User: An arginine on a strand of my target lies between a binder's tryptophan and the acidic end of its second helix. The target is ADP-ribose pyrophosphatase from Candidatus Mancarchaeum acidiphilum.

Target: MISMRKYHSVKFDVVEEKVKLPNGTEYISSIVVHKPVAVIIPVLNGKILIERQYRHSPGGWMYELPAGFLQGKITLEGLAKKELHEETGYIADKLTFLFKAYAAPGTSTEMYYYYLAENFRKEKQHLEKYEIIKTRWTSIEQLLNMIKKNRITDGKTIIGILYYYNFCKVE

Starting minibinder: SDDDDDDWSDFAGAGFYTIQDFVDLAEQLRATISRNDDPEEIESIAEVYADVFENLFEDFLAQ

A model of the two together, with the target as the first chain:
């Protein structure tokens, strides 16, 4: 199987591959080869920490869980800790892997790895990165309402919140 | 304010907060720091809870 790289960036490549299906049919597939992504669900007192972040692609402010893609030689758990700290100023003393999910398997290799984060400390840092990312501790009931009203439209965030609510929440 | 990126108006009007929510948060803080004897760690933990209290107060007052 021969892959031809058509685009390269720090985050992903675009490749074309000649694919032969089990029935013998052949076609050229365009595939986004994406680095793995850690997604963090920070929980305290029944609240989840949510970011409000400007995204150029959708052209507006998005409500998102903290997340980042893998760079260099770091574990996914280490990445989750690092991204949470850089984006929010919080250090979580407990991280638990929950599940993984493909973002869009029809076109991309992008895999989300979800971590529950608990037991926080705030680090006294100059958080220049955070000038365009604001965070808020938000009740699960508010988040469910926002999802229901289509005010949260980031898929990885919706999945993380609903997974936590259905399988992790303690009454 | 002079900071439009702080607009959380989509969360306004949720209307589900009571004094008990504050009591519960305060008790969780007390329980958390009672297991710790390092003043610097206690301060760093308490600063997280201060952020949570601030968000709770804003939501409570906006309902």
């Amino acid at each position: 199987m021969i892959s031809m790289r058509k685009y390269h960036s720090v985050k992903f490549d675009v490749v074309e591959e000649k694919v032969k299906l089990p029935n013998g049919t052949e076609y050229i597939s365009s595939i986004v080869v994406h680095k793995p992504v850690a997604v963090i669900i920070p929980v305290l007192n029944g609240k989840i920490l949510i970011e409000r972040q400007y995204r150029h692609s959708p052209g507006g402010w998005m409500y998102e869980l903290p997340a980042g893609f893998l760079q260099g030689k770091i574990t996914l758990e280490g990445l989750a800790k690092k991204e949470l700290h850089e984006e929010t100023g919080y250090i979580a003393d407990k991280l638990t892997f929950l599940f993984k999910a493909y973002a869009a398997p029809g076109t991309s290799t992008e895999m989300y790895y979800y971590y529950l984060a608990e037991n926080f400390r705030k680090e006294k840092q100059h958080l220049e990165k955070y000038e365009i990312i604001k965070t808020r501790w938000t009740s699960i009931e508010q988040l469910l309402n926002m999802i229901k009203k289509n005010r949260i439209t980031d898929g990885k965030t919706i999945i993380g919140i609903l997974y936590y609510y259905n399988f992790c929440k303690v009454e | 304010s002079d900071d439009d990126d702080d607009d959380w108006s989509d969360f306004a009007g949720a209307g589900f907060y009571t004094i008990q929510d504050f009591v519960d948060l305060a008790e969780q803080l007390r329980a958390t720091i009672s297991r710790n004897d390092d003043p610097e760690e206690i301060e760093s933990i308490a600063e997280v809870y201060a952020d949570v209290f601030e968000n709770l107060f804003e939501d409570f007052l906006a309902q």

How should I read the trials?

Advisor: The structures and the changes in binding are all predictions, and none is a measurement. Each trial edits the running best binder and is compared with it.

User: The first edit is Asp5→Glu. This loop aspartate has a backbone hydrogen bond with target Arg52 and touches Trp61 and Lys134. What happens?

Advisor: Computed binding goes up, and the edit is kept. Glu5 retains those contacts and adds target Ile132. Its extra reach may help in this setting, though the contacts change little.

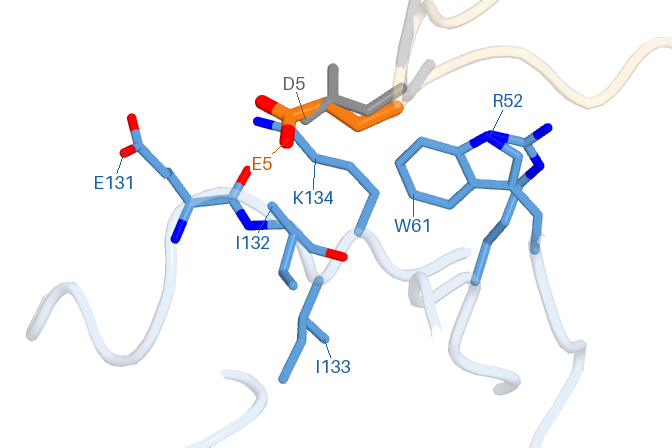
Asp5→Glu, with the old side chain gray, the new one orange, and target residues including Arg52, Trp61, Ile132 and Lys134 blue. The close-ups each come from a single predicted structure, whose polar contacts are dashed; the description keeps to bonds found in a majority of the models.

User: What about Glu40→Gln, at a helix 2 position with no lasting target contact?

Advisor: Computed binding holds level, so Glu40 stays. Glutamine finds no partner either, which probably explains the indifference.

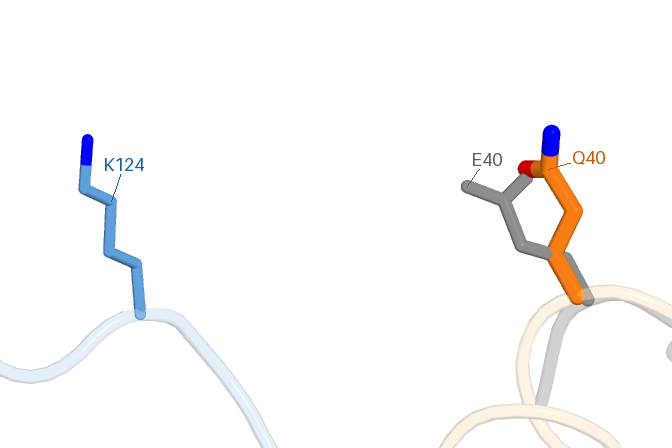
Glu40→Gln, shown with target Lys124.

User: Leu25, in helix 1, rests against target Asn45. What does Leu25→Phe do?

Advisor: The design is predicted to bind much more weakly, and Leu25 stays. The ring adds target Leu44 and Lys47, but binder Val52 loses those same partners. The bulkier residue may be displacing its neighbour.

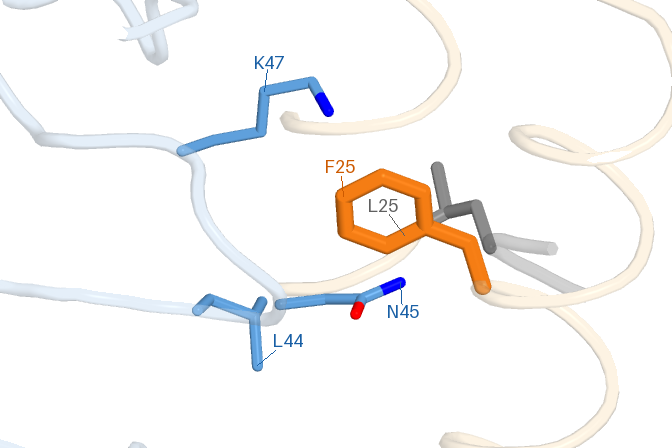
Leu25→Phe beside target Leu44, Asn45 and Lys47.

User: And Trp8→Arg? This loop tryptophan lies against target Ile50, Glu51, Arg52, Tyr63, Lys134, Thr135 and Arg136.

Advisor: Computed binding goes down sharply, so the edit is dropped. Arg8 makes no stable contact, and binder residues 4 and 5 lose their backbone bonds to target Arg52. The broad ring likely anchors the loop, while a positive charge suits these basic surroundings poorly.

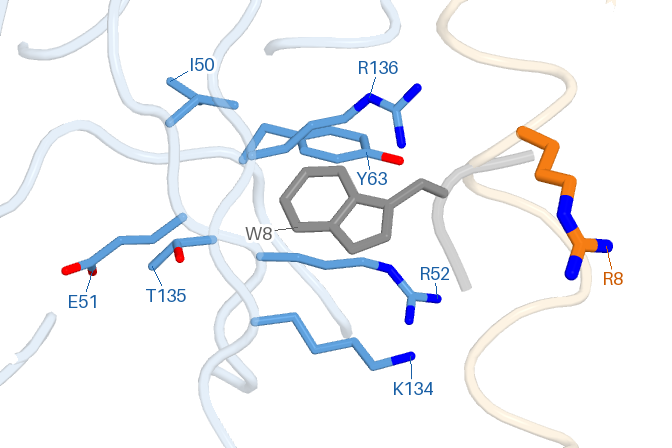
Trp8→Arg among target residues including Arg52, Tyr63, Lys134 and Arg136.

User: Asp2, near the binder's N-terminus, has no regular target partner. How does Asp2→Tyr fare?

Advisor: Predicted binding is about the same, and Asp2 remains. Tyrosine only grazes target Trp61, apparently too lightly to matter.

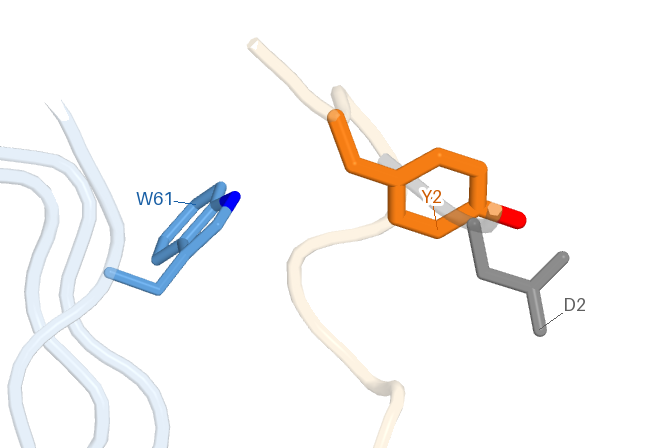
Asp2→Tyr near target Trp61, with the old binder laid onto the new pose.

User: Gln28, in helix 1, touches and hydrogen-bonds to target Asn45. What follows from Gln28→His?

Advisor: This design is predicted to bind more tightly and becomes the running best. Histidine gives up the hydrogen bond but lies against both Leu44 and Asn45 of the target, while binder Val48 gains target Trp137. The ring's packing may be worth more than the lost bond.

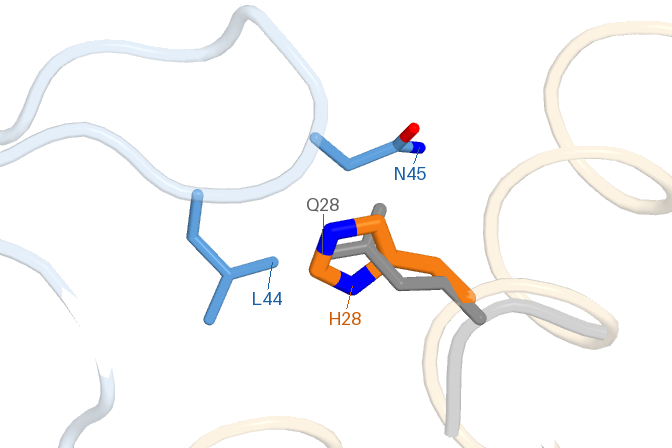
Gln28→His beside target Leu44 and Asn45.

User: Ala14→Leu and Glu41→Arg come together. The loop alanine touches target Gln142 and has a backbone bond with Asn145. The helix 2 glutamate touches target Arg121 and sits near the similarly charged Asp93.

Advisor: Computed binding goes up, and both edits are carried forward. Leu14 keeps alanine's contacts and spreads over target Asn145, Met146 and Lys149. Arg41 forms a salt bridge with target Asp93, though it is close to the positive Arg121. Binder Asp10 also trades its salt bridge with target Arg151 for a backbone bond. Added nonpolar packing, better charge pairing or both could be responsible.

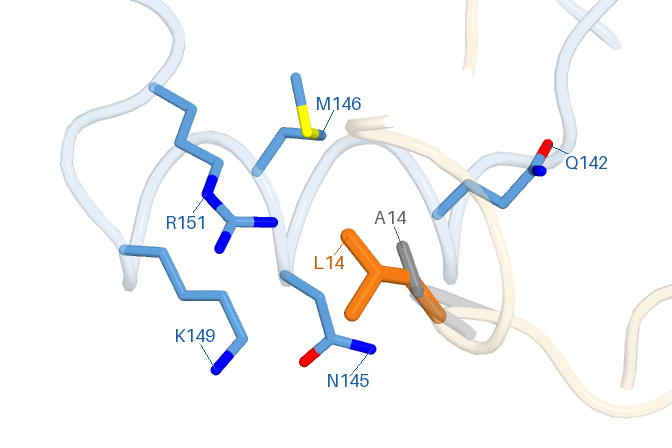
Ala14→Leu with target Gln142, Asn145, Met146, Lys149 and Arg151.

User: What about Asp6→Gln with Glu58→Lys? Loop residue Asp6 touches target Lys134, and Glu58, in helix 2, forms a salt bridge with target Arg136.

Advisor: Computed binding goes down a long way, and neither is kept. Both new residues lose steady contact, and binder residues 4 and 5 let go of target Arg52, although binder Asp7 gains a salt bridge there. Removing acids and adding a lysine beside a basic surface is a plausible cause, but the edits cannot be separated.

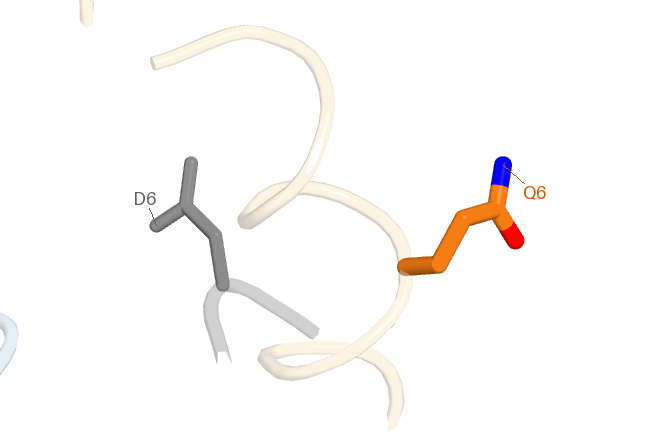
Asp6→Gln, with the old binder laid onto the new pose and no target residue near enough to draw.

User: Tyr49, in helix 2, leans on target Leu44. What happens with Tyr49→Arg?

Advisor: The binder is predicted to bind far more weakly, so Tyr49 stays. No reliable bound arrangement emerges, leaving the new contacts unknown. A charge may be a poor substitute for a ring beside leucine, but that is conjecture.

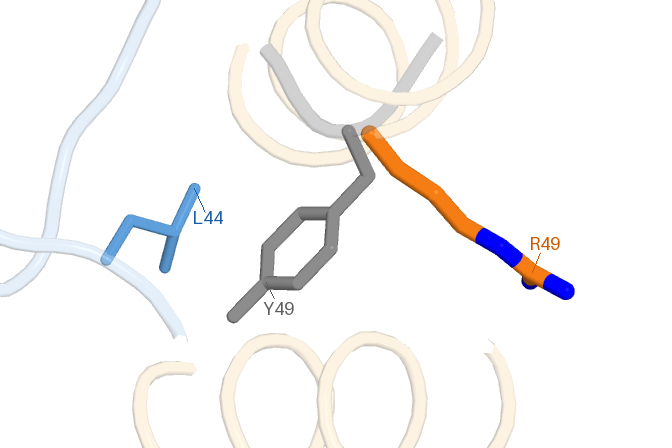
Tyr49→Arg, shown with target Leu44.

User: And Tyr17→Thr? This loop tyrosine hydrogen-bonds to target Ser139 and Gln142 and rests on the latter.

Advisor: Computed binding is essentially unchanged, and Tyr17 is retained. Threonine holds none of those contacts, and binder Leu14 loses target Gln142. The hydrogen bonds may contribute little because water can replace them.

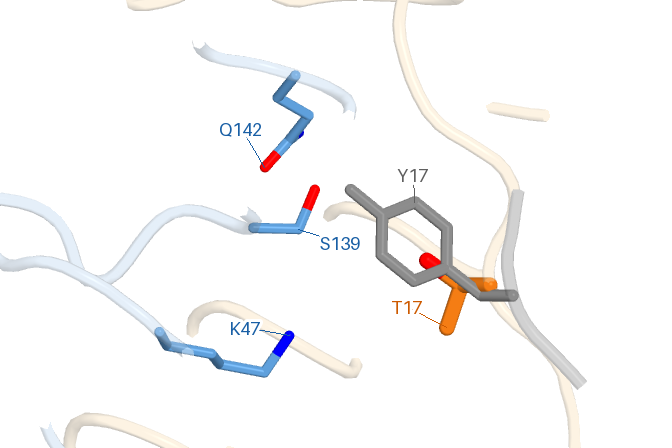
Tyr17→Thr with target Lys47, Ser139 and Gln142.

User: How about Glu5→Asn plus Leu56→Val? Glu5 has its backbone bond with target Arg52 and touches Trp61, Ile132 and Lys134. Leu56, in helix 2, just brushes target Lys47.

Advisor: With this pair, computed binding goes down, and both are discarded. Asn5 loses target Ile132, while Val56 settles against target Lys47. Either edit could carry the cost, and the contacts do not say which.

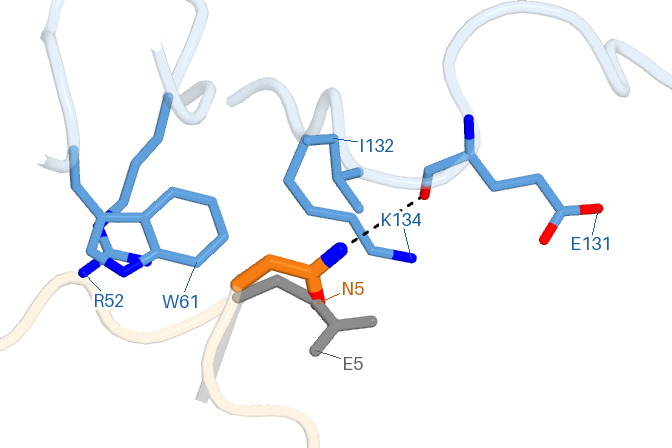
Glu5→Asn near target Arg52, Trp61, Ile132 and Lys134.

User: Binder loop residue Asp10 touches target Tyr63, Met146 and Arg151, with a hydrogen bond to Tyr63 and a backbone bond with Arg151. What does Asp10→Thr do?

Advisor: It is predicted to bind more weakly, so Asp10 stays. Threonine keeps only the backbone bond, and binder residues 4 and 5 shed contacts too. The carboxylate's bond to target Tyr63 may help position the loop.

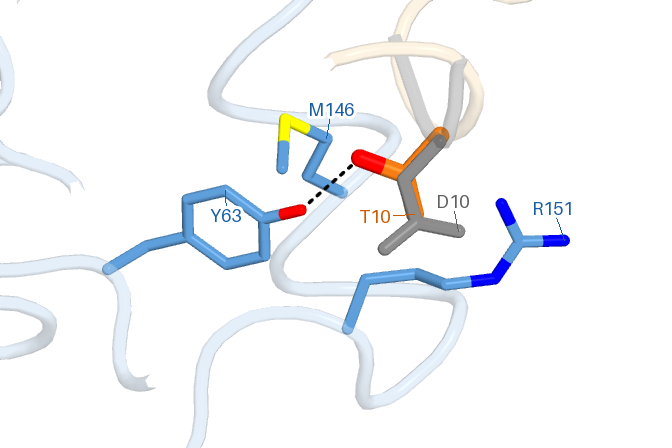
Asp10→Thr beside target Tyr63, Met146 and Arg151.

User: Next are Phe16→Met and Val48→Ile. Loop residue Phe16 has a backbone bond with target Glu141. Val48, in helix 2, sits against target Tyr90, Phe120, Arg121 and Lys122.

Advisor: Computed binding goes down, and the running best stands. Both new residues keep the same partners, so the contacts neither explain the loss nor assign it to one edit.

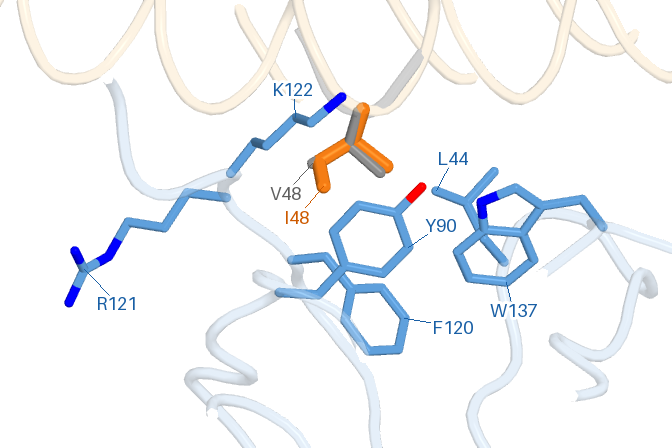
Val48→Ile among target residues including Tyr90, Phe120, Arg121 and Lys122.

User: What of Asp7→Glu with Asn55→His? Loop residue Asp7 has a backbone bond with target Arg52. Asn55, in helix 2, touches and hydrogen-bonds to target Arg136 and Trp137.

Advisor: The variant is predicted to bind more weakly and is set aside. Glu7 adds packing against target Arg52 and a backbone bond with Tyr63, but binder residues 4 and 5 lose their bonds to Arg52. His55 loses the bond to target Arg136 and the packing against Trp137. Either a shifted loop or a poorer helix fit could account for it.

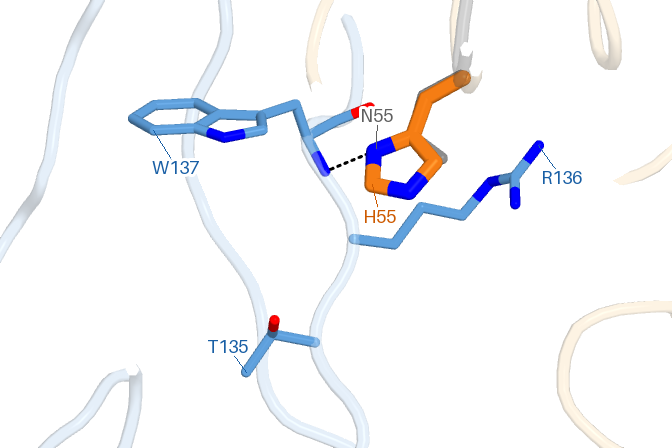
Asn55→His beside target Thr135, Arg136 and Trp137.

User: Binder Glu5 contacts target Arg52, Trp61, Ile132 and Lys134. How does Glu5→Trp compare?

Advisor: Computed binding hardly moves, and Glu5 stays. Tryptophan keeps all but target Lys134, suggesting that this position does not require a negative charge.

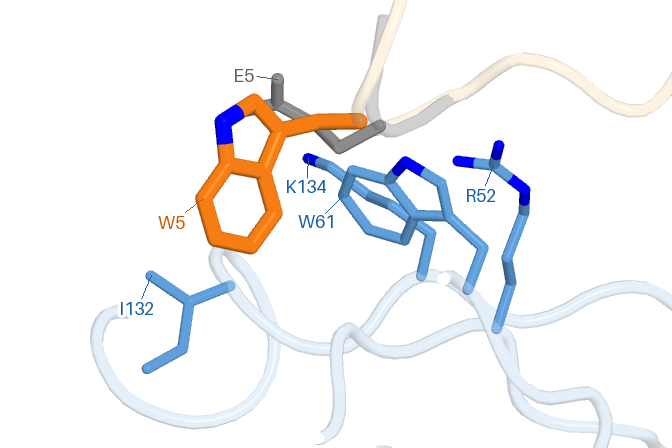
Glu5→Trp with target Arg52, Trp61, Ile132 and Lys134.

User: From those same contacts, what about Glu5→Asp, which restores the starting residue?

Advisor: The two are predicted to bind about equally, so Glu5 remains. Aspartate holds target Arg52 and Trp61 but loses Ile132 and Lys134. Glutamate's earlier advantage may depend on the rest of the binder, and touching Ile132 seems no guarantee of a gain.

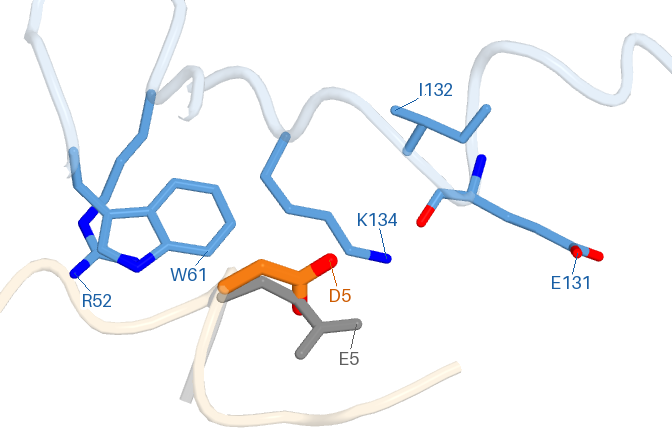
Glu5→Asp near target Arg52, Trp61, Ile132 and Lys134.

User: And Asp10→Trp, replacing the aspartate that bonds to target Tyr63 and Arg151 and touches Met146?

Advisor: Computed binding goes down, and the edit is dropped. Tryptophan lies against target Ile50, Tyr63 and Met146 but makes neither hydrogen bond, and binder residues 4 and 5 lose target Arg52. As with threonine, losing aspartate's polar contact may unsettle the loop.

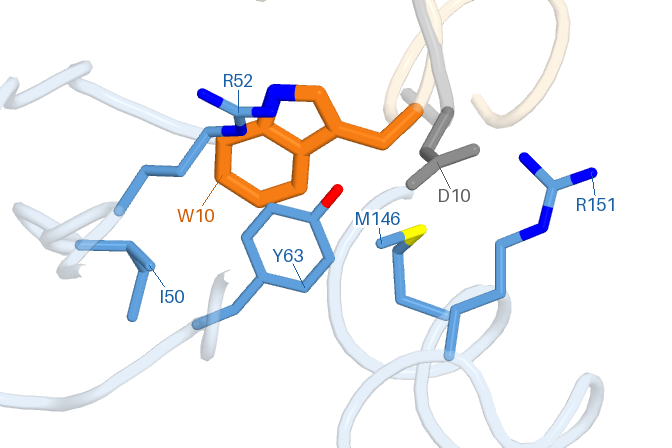
Asp10→Trp with target Ile50, Arg52, Tyr63, Met146 and Arg151.

User: Phe11, in the binder's loop, nestles among target Tyr63, Thr138, Gln142, Leu143 and Met146, with a backbone bond to Gln142. What does Phe11→Met do?

Advisor: The methionine version is predicted to bind more weakly, so Phe11 stays. Met11 misses target Leu143, and binder Trp8 and Asp10 lose some packing. A rigid ring probably fills this pocket and supports its neighbours better than a flexible chain.

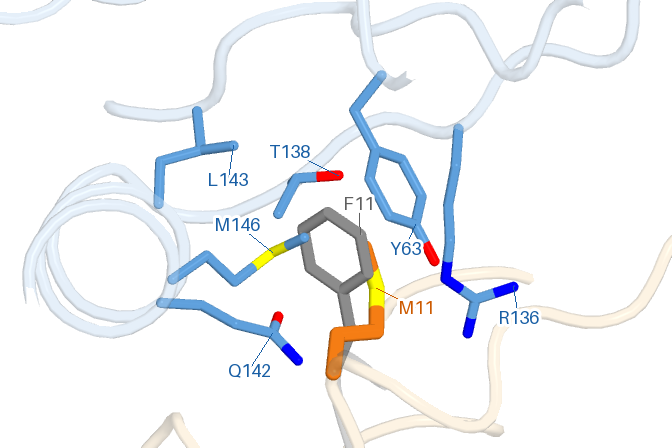
Phe11→Met among target residues including Tyr63, Gln142, Leu143 and Met146.

User: Asp24, in helix 1, only skims target Asn45. What about Asp24→Pro?

Advisor: Computed binding goes down, and Asp24 is retained. Proline skims the same residue and binder Leu56 gains target Lys47, so the contacts offer little explanation. Proline lacks the amide hydrogen that helices use for bonding and may distort this one.

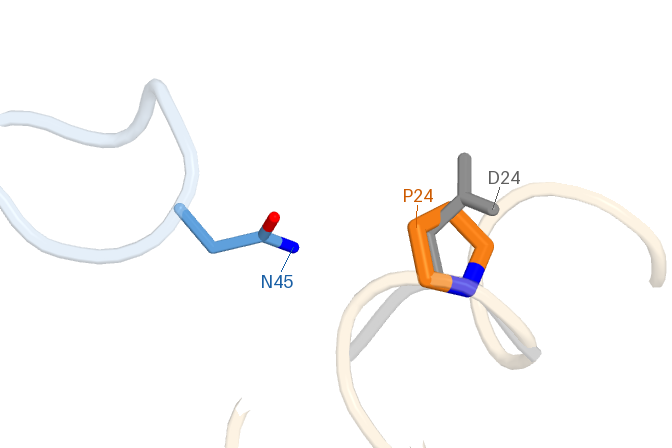
Asp24→Pro near target Asn45.

User: Which design is best overall?

Advisor: The one carrying Asp5→Glu, Ala14→Leu, Gln28→His and Glu41→Arg, which is predicted to bind far more tightly than the start.

Its sequence: SDDDEDDWSDFAGLGFYTIQDFVDLAEHLRATISRNDDPERIESIAEVYADVFENLFEDFLAQ

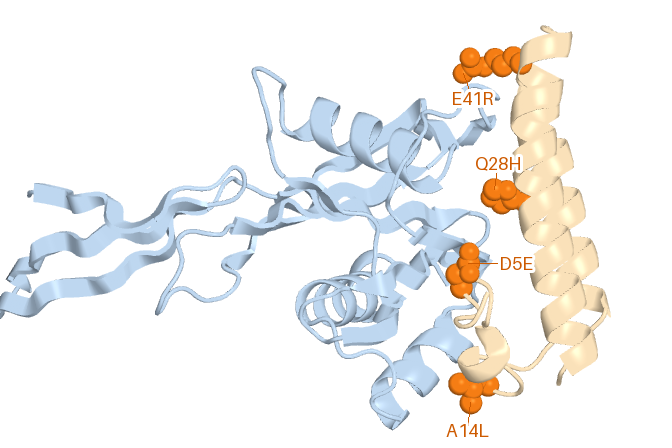
The whole final complex, with the target pale blue, the binder pale orange and the side chains that differ from the start as orange spheres.

User: What does this target want from a binder?

Advisor: The predictions favor a loop with aromatic anchors: Trp8 against the target strands around Arg52, Tyr63 and Arg136, and Phe11 in the pocket by target Leu143. Between them, Asp10, hydrogen-bonded to target Tyr63, is preferred over threonine or tryptophan. Binder positions 2, 5, 17 and 40 look more tolerant.

On the binder's helices, they favor His28, Leu25 and Tyr49 around target Leu44 and Asn45. Nonpolar Leu14 near target Met146 and positive Arg41 near target Asp93 are favored as a pair. Also supported only by paired edits are acids at binder positions 6 and 58, facing target Lys134 and Arg136, compact Val48 by target Tyr90, and hydrogen-bonding Asn55 along target Arg136 and Trp137.

The predictions argue against arginine in place of binder Trp8 or Tyr49, a bulky ring at position 25, proline at position 24, and making the binder more positive where it faces the target's basic strand.